Substitutions in a minibinder against ribosomal protein bS20

The binder covered a largely helical, strongly basic face of small ribosomal subunit protein bS20 from Bacteria candidate phyla, including a short loop between helices. The structures and every statement about binding below came from computation, not from experiment.

Target sequence: MPIIKSAIKRAKQNEVRRKQLLPYRTTMKTMIRRIVDLTKAGKQDEAAKHLAETFKAIDTAAKKNIIHPKNAARKKARVARLVANTQ

Starting binder, 64 residues: PESPDEAPIRNFSISELELSVARQKATMRDDAELGGDSPADVAFDRRILRAYKRKLRQLLRAAQ

The predicted pose of the binder on its target:
Amino acid sequence: MPIIKSAIKRAKQNEVRRKQLLPYRTTMKTMIRRIVDLTKAGKQDEAAKHLAETFKAIDTAAKKNIIHPKNAARKKARVARLVANTQ
Amino acid sequence: PESPDEAPIRNFSISELELSVARQKATMRDDAELGGDSPADVAFDRRILRAYKRKLRQLLRAAQ
């Protein structure tokens, strides 16, 4: 019977955890990218429609320990600022 | 005393810290490709990465 060393066991657990969290990280990335792209195009009104769900995705990522809580606060502040910046 | 950057991660396992380091690096690459970060945002992200790495190093030394 193979003996799982702590590093091997940890690598297997990390892969399982990574797969479980990937959808949440991808969702956060996609939502932020949409806000950035829309505001670069000058479509702040359209970007504003997505702000609440973008905040939710960022907060969920923080709750899942995907990002540090201070990163989450800065990301929310940045996207809010982008949306509020009118032409 | 424990810094504000380390307080939220003080109870992270070695596994959680390893994942956090990898994910912080990936997020910083994604943010750089998107653009729009200020130099202060980049410096902040590097500070957080250092906090994860320092805590991971502490736990790995303690595990010896």

The binder's first helix ran from target Arg10 and Asn14 across Arg25, Lys29 and Arg33. Its N-terminal loop and second helix met the target around His68, Lys70 and Arg74. All substitutions were in the binder, and each mutant was built from and compared with the best design so far, initially the starting design.

Glu18→Gln/Leu19→Phe/Ile48→Phe was predicted to diminish binding. In the first helix, Glu18 had formed a salt bridge with target Arg10 and a hydrogen bond with Asn14, while Leu19 lay against Asn14 and Arg17. Ile48, in the second helix, had touched target His68. The mutant could not be placed reliably, so lost charge and added bulk were only possible causes.

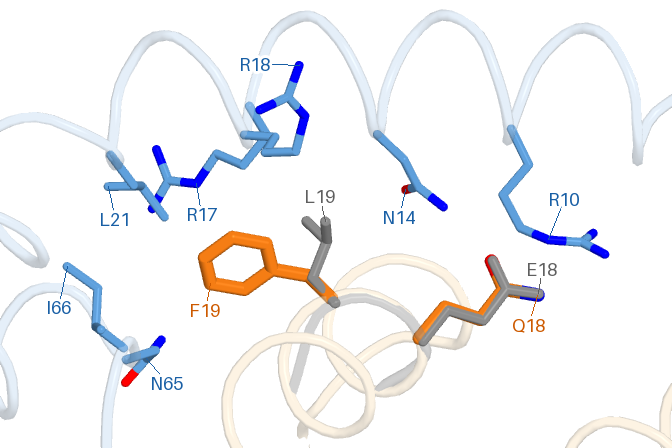
Leu19→Phe and Glu18→Gln overlaid on the earlier pose near target Arg10, Asn14 and Arg17, with old side chains gray, new ones orange and target residues blue. These views use one predicted model apiece and draw its polar contacts as dashes; the text follows the consensus of the predictions, so the two can differ.

Glu18→Asp/Tyr52→Ile also underperformed in silico, and its position on the target was uncertain. Aspartate kept the charge but may have been too short to reach target Arg10. Isoleucine lacked the ring and hydroxyl with which Tyr52, in the second helix, had contacted target His68 and hydrogen-bonded to its backbone.

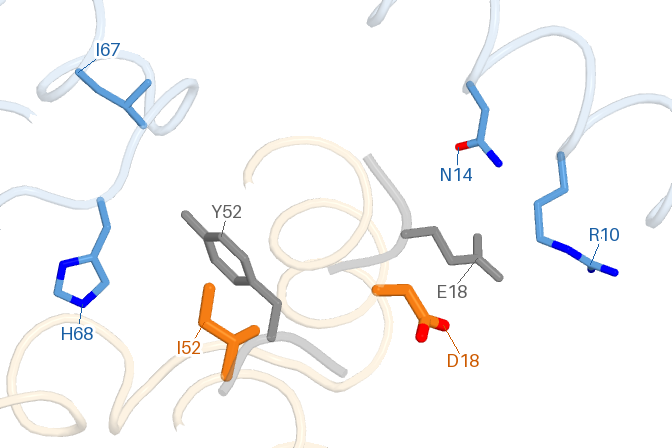
Glu18→Asp and Tyr52→Ile with target Arg10, Asn14, Ile67 and His68.

Asp5→Glu/Ser20→Glu/Asp30→Glu gave a large predicted loss and no dependable binding mode. Asp5, in the N-terminal loop, had made a backbone hydrogen bond to target His68, and Ser20 had only grazed Asn65. Asp30, in the first helix, had formed salt bridges with target Arg25 and Lys29, an arrangement that a longer acid might have strained.

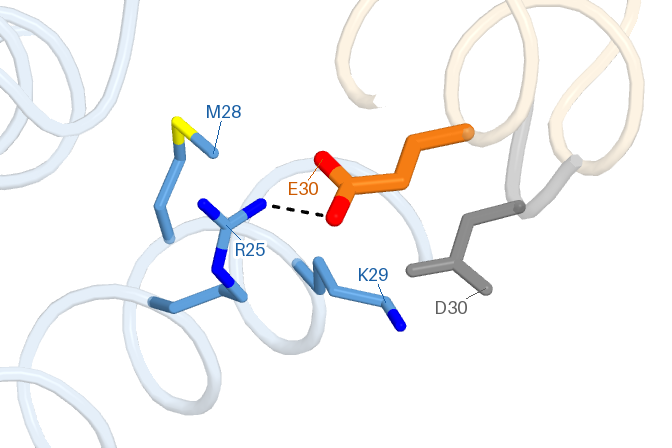
Asp30→Glu with target Arg25, Met28 and Lys29.

With Ser15→Ala/Leu19→Glu/Asp31→Tyr, predicted binding was much weaker. These first-helix substitutions removed the hydroxyl of Ser15, which had hydrogen-bonded to target Asn14, put a charge in place of Leu19's nonpolar contact, and eliminated the acid paired with target Lys75. No reliable complex emerged to show which mattered most.

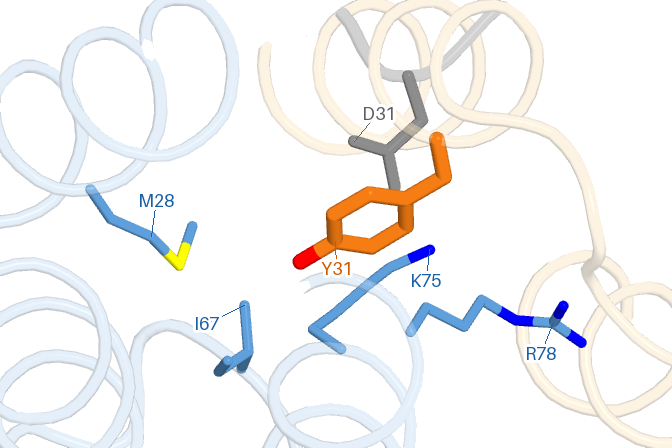
Asp31→Tyr with target Ile67, Lys75 and Arg78.

For Asp5→Phe/Asp30→Leu/Asp41→Gln, predicted affinity decreased sharply, and the placement was again unresolved. Three negative charges were removed, including those of Asp30, paired with target Arg25 and Lys29, and Asp41, paired with Arg74. A poorer electrostatic match to this basic surface was a plausible cause.

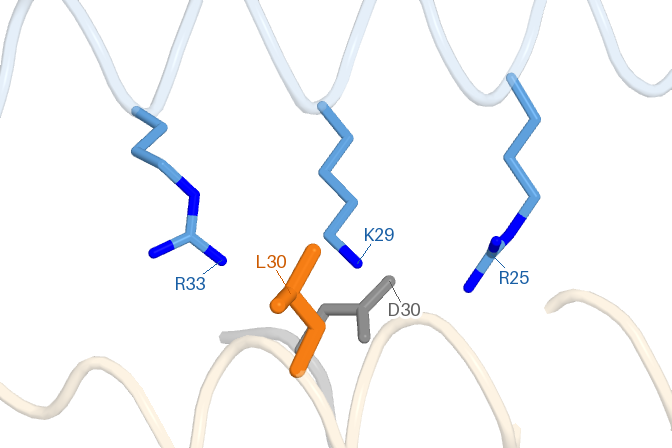
Asp30→Leu overlaid on the earlier pose near target Arg25, Lys29 and Arg33.

Leu19→Val/Gln24→Asn/Asp31→Ser underperformed by a wide margin in silico. Valine offered less surface to target Asn14 and Arg17, asparagine shortened the side chain that had hydrogen-bonded to Asn71, and serine could not form a salt bridge with Lys75. Without a trustworthy model of the complex, these explanations remained tentative.

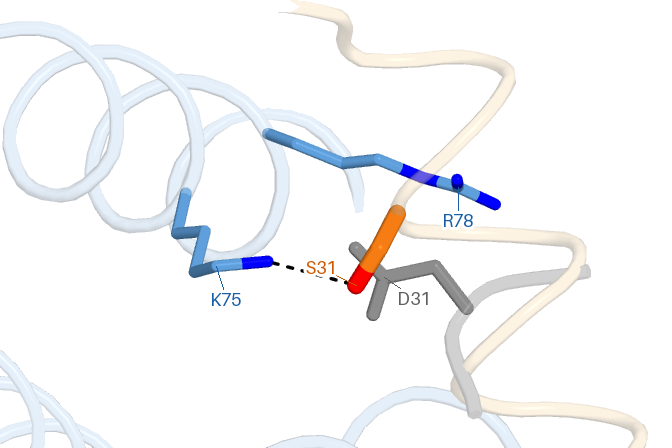
Asp31→Ser with target Lys75 and Arg78.

Arg23→Lys/Asp31→Glu produced a predicted loss despite conserving both charges. Arg23, in the first helix, had rested on target Ile66, and Asp31 had paired with Lys75. The new contacts could not be established, but the outcome suggested that shape or length mattered at one or both positions.

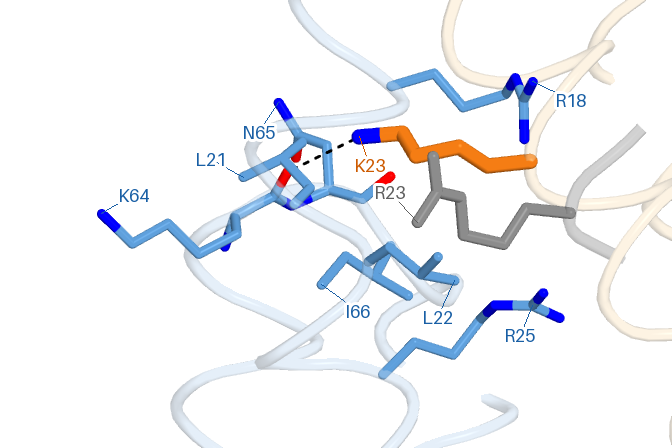
Arg23→Lys with target Arg18, Leu21, Arg25, Asn65 and Ile66.

Leu34→Ile/Asp45→Leu was predicted to diminish binding greatly and yielded no credible placement. Leu34, late in the first helix, had leaned on target Arg33, whereas Asp45, in the second, had hardly reached Asn71. These modest contacts did not explain so large an effect.

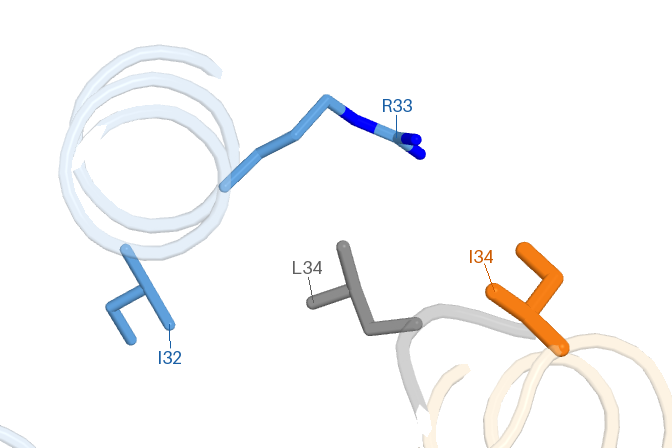
Leu34→Ile overlaid on the earlier pose near target Ile32 and Arg33.

Asp5→Glu/Asp31→Pro led to far weaker predicted binding, with no well-defined complex. The backbone bond from position 5 to target His68 did not in principle require aspartate. Proline, however, removed the charge facing target Lys75 and could have distorted the first helix.

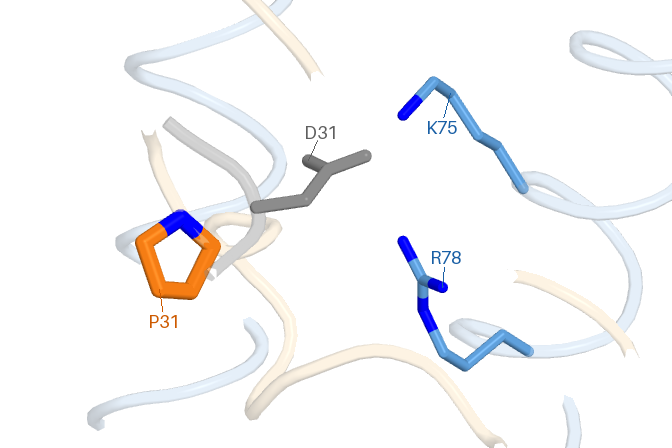
Asp31→Pro overlaid on the earlier pose near target Lys75 and Arg78.

Asp31→Gln/Ile48→Leu caused a steep decrease in predicted affinity and left the binding mode uncertain. Glutamine neutralized the partner of target Lys75, and leucine reshaped the side chain against His68. Every Asp31 replacement had now accompanied a predicted loss, with glutamate's the mildest, although none was tested alone.

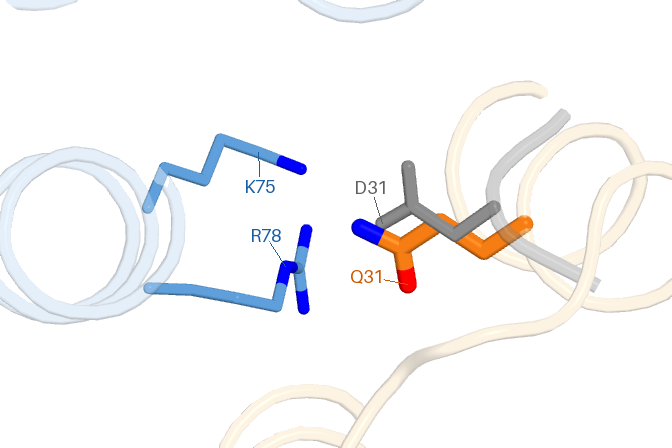
Asp31→Gln overlaid on the earlier pose near target Lys75 and Arg78.

Ser15→Glu/Thr27→Tyr left predicted binding essentially unchanged. Where Thr27 had made only glancing contact from the first helix, tyrosine lay against target Ile67, Asn71 and Lys75, and binder Asp5 gained a salt bridge to Lys70. However, Glu15 scarcely reached target Arg10 and Asn14, Glu18 lost its polar bonds to them, and Ile14 left Arg10. These effects may have cancelled, and the starting design was retained.

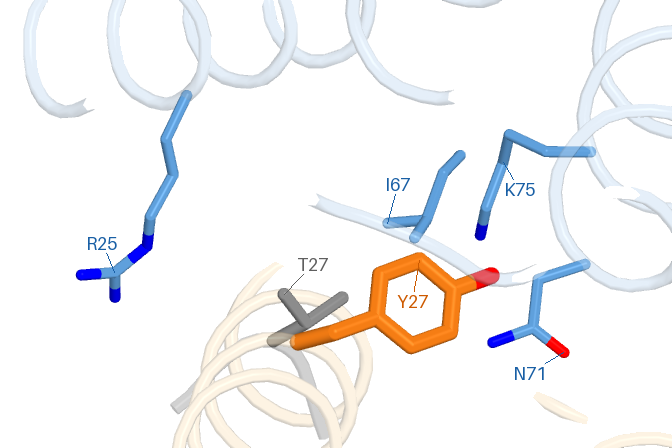
Thr27→Tyr with target Arg25, Ile67, Asn71 and Lys75.

Phe44→Glu/Asp45→Asn was predicted to boost binding greatly. In the second helix, Phe44 had lain against target Lys70, Asn71 and Arg74. Glutamate kept the Lys70 contact and formed a salt bridge with Arg74, while Asn45 hydrogen-bonded to that same arginine. Binder Asp41 lost its bridge to Arg74, but Asp5 gained one to Lys70 and Leu34 reached Arg78. This basic patch appeared to suit the polar pair better, though the two contributions could not be separated. The mutant became the best design so far.

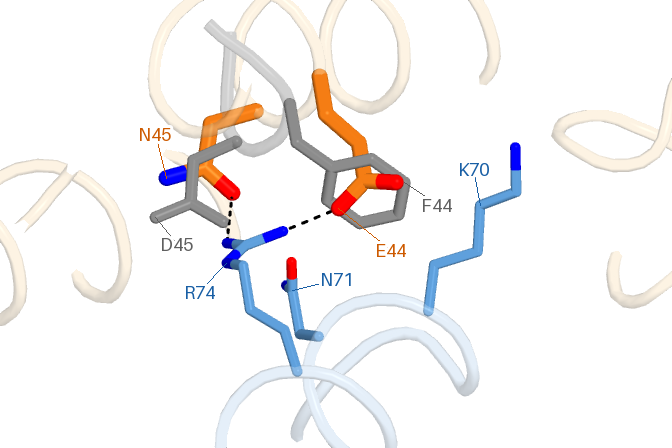
Phe44→Glu and Asp45→Asn with target Lys70, Asn71 and Arg74.

Glu18→Ser/Arg47→Met resulted in a large predicted loss. Neither new side chain held a stable contact. Glu18's bonds to target Arg10 and Asn14 vanished, binder Ile14 and Ser15 left Arg10, and Leu19 left Asn14. Removing Arg47 should have relieved repulsion from target Lys70, so the likelier cause was that Glu18 had anchored this end of the helix.

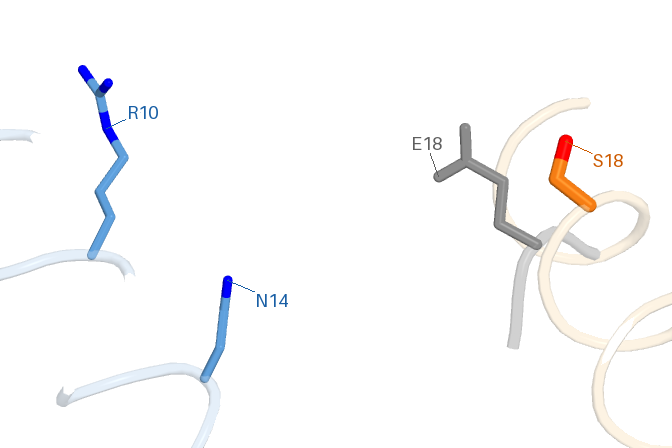
Glu18→Ser with target Arg10 and Asn14.

Arg23→Phe/Asp37→Glu outperformed the best design so far in silico and replaced it. Arg23 had touched target Ile66 and made hydrogen bonds with Arg25 and the Asn65 backbone. Phenylalanine instead nestled among Arg18, Leu21, Arg25 and Ile66, probably benefiting from their nonpolar surfaces while removing a positive charge from between two arginines. Loop position 37 had no lasting contact before or after, which pointed to Phe23 without isolating it. Binder Leu19 also gained contact with target Arg18, Leu34 with Arg33 and Asp41 with Arg74, while Thr27 lost a hydrogen bond to Arg25.

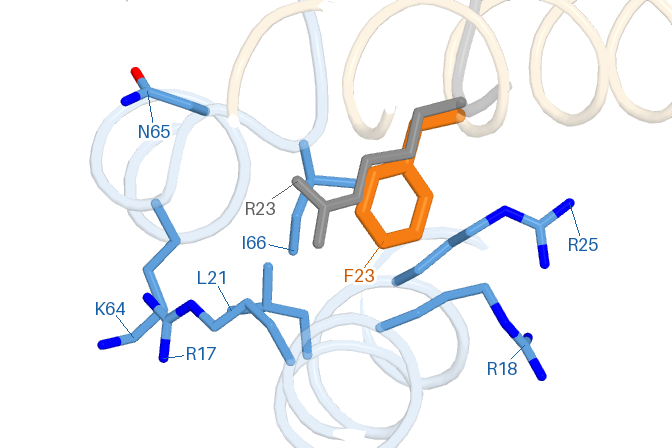
Arg23→Phe with target Arg18, Leu21, Arg25, Asn65 and Ile66.

Pro8→Ala/Glu16→Gln/Ala22→Val made no appreciable difference to predicted affinity. In the N-terminal loop, alanine kept Pro8's contact with target Pro69 but not with His68. Gln16 settled against target Asn65 and Val22 brushed Arg18, while binder Asp5 added contact with Lys70 and Asn45 a hydrogen bond to Asn71. The small changes seemed to balance, and the mutant was not carried forward.

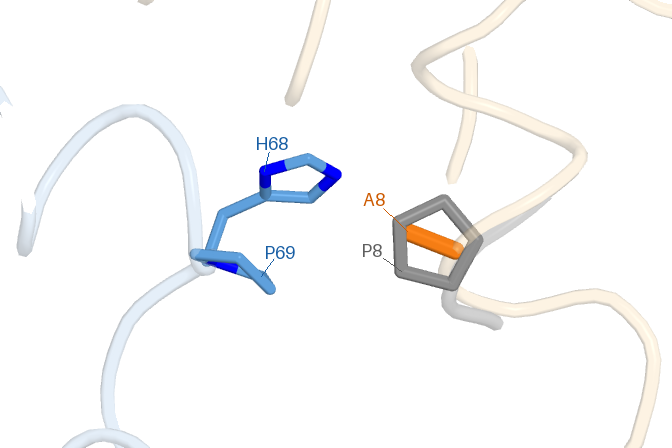
Pro8→Ala with target His68 and Pro69.

Asp5→Glu/Glu16→Gln/Ser20→Gly gave a predicted gain and became the best design so far. Glu5 kept the backbone hydrogen bond to target His68 and lay against Lys70 in place of the earlier salt bridge, and binder Pro4 also reached Lys70. Gln16 only skimmed target Asn65, Gly20 made no stable contact, and Asp41 lost its bridge to Arg74. These contacts did not clearly explain the gain. Asp5→Glu had also occurred in two large predicted losses and Glu16→Gln in a neutral mutant, so no single substitution could be credited.

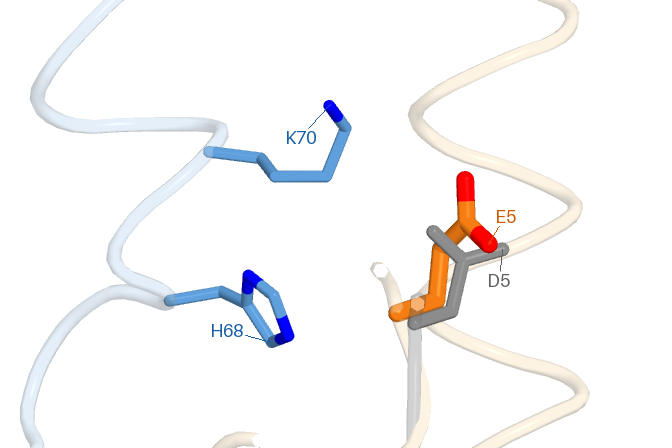
Asp5→Glu with target His68 and Lys70.

This mutant was the best overall, carrying Asp5→Glu/Glu16→Gln/Ser20→Gly/Arg23→Phe/Asp37→Glu/Phe44→Glu/Asp45→Asn. Its interface was modelled with confidence, and its predicted binding was far stronger than that of the starting design.

Final binder: PESPEEAPIRNFSISQLELGVAFQKATMRDDAELGGESPADVAENRRILRAYKRKLRQLLRAAQ

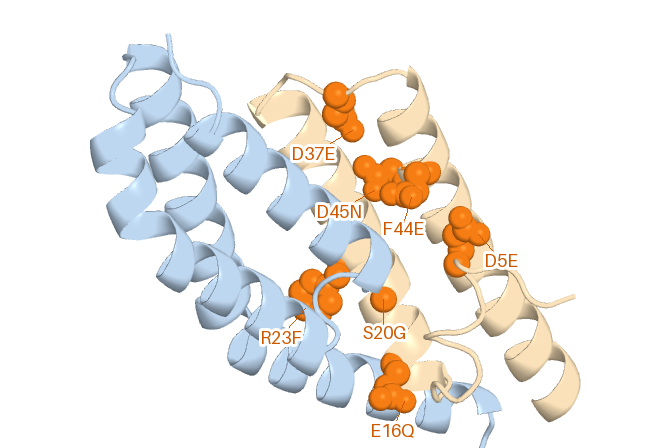
The whole final complex, with the target pale blue, the binder pale orange and side chains differing from the start as orange spheres.

Overall, the predictions favored acids of suitable length facing the target's basic residues: binder Glu18 at Arg10 and Asn14, Asp30 at Arg25 and Lys29, Asp31 at Arg74 and Lys75, and Glu44 at Lys70 and Arg74, with Asn45 hydrogen-bonding alongside. They also favored an aromatic ring at position 23, against target Arg18, Leu21, Arg25 and Ile66. Binder Leu19 and Leu34 supplied further nonpolar contact, Gln24 bonded to target Asn71, and Ile48, Tyr52 and the backbone at position 5 held His68.

The predictions disfavored neutralizing or resizing the acids at positions 18, 30 and 31, placing proline at 31, and replacing Leu19 or Ile48. Extra contacts at positions 16, 22 and 27 brought no net predicted benefit in the combinations tried. Because every mutant combined substitutions, these preferences remained inferences.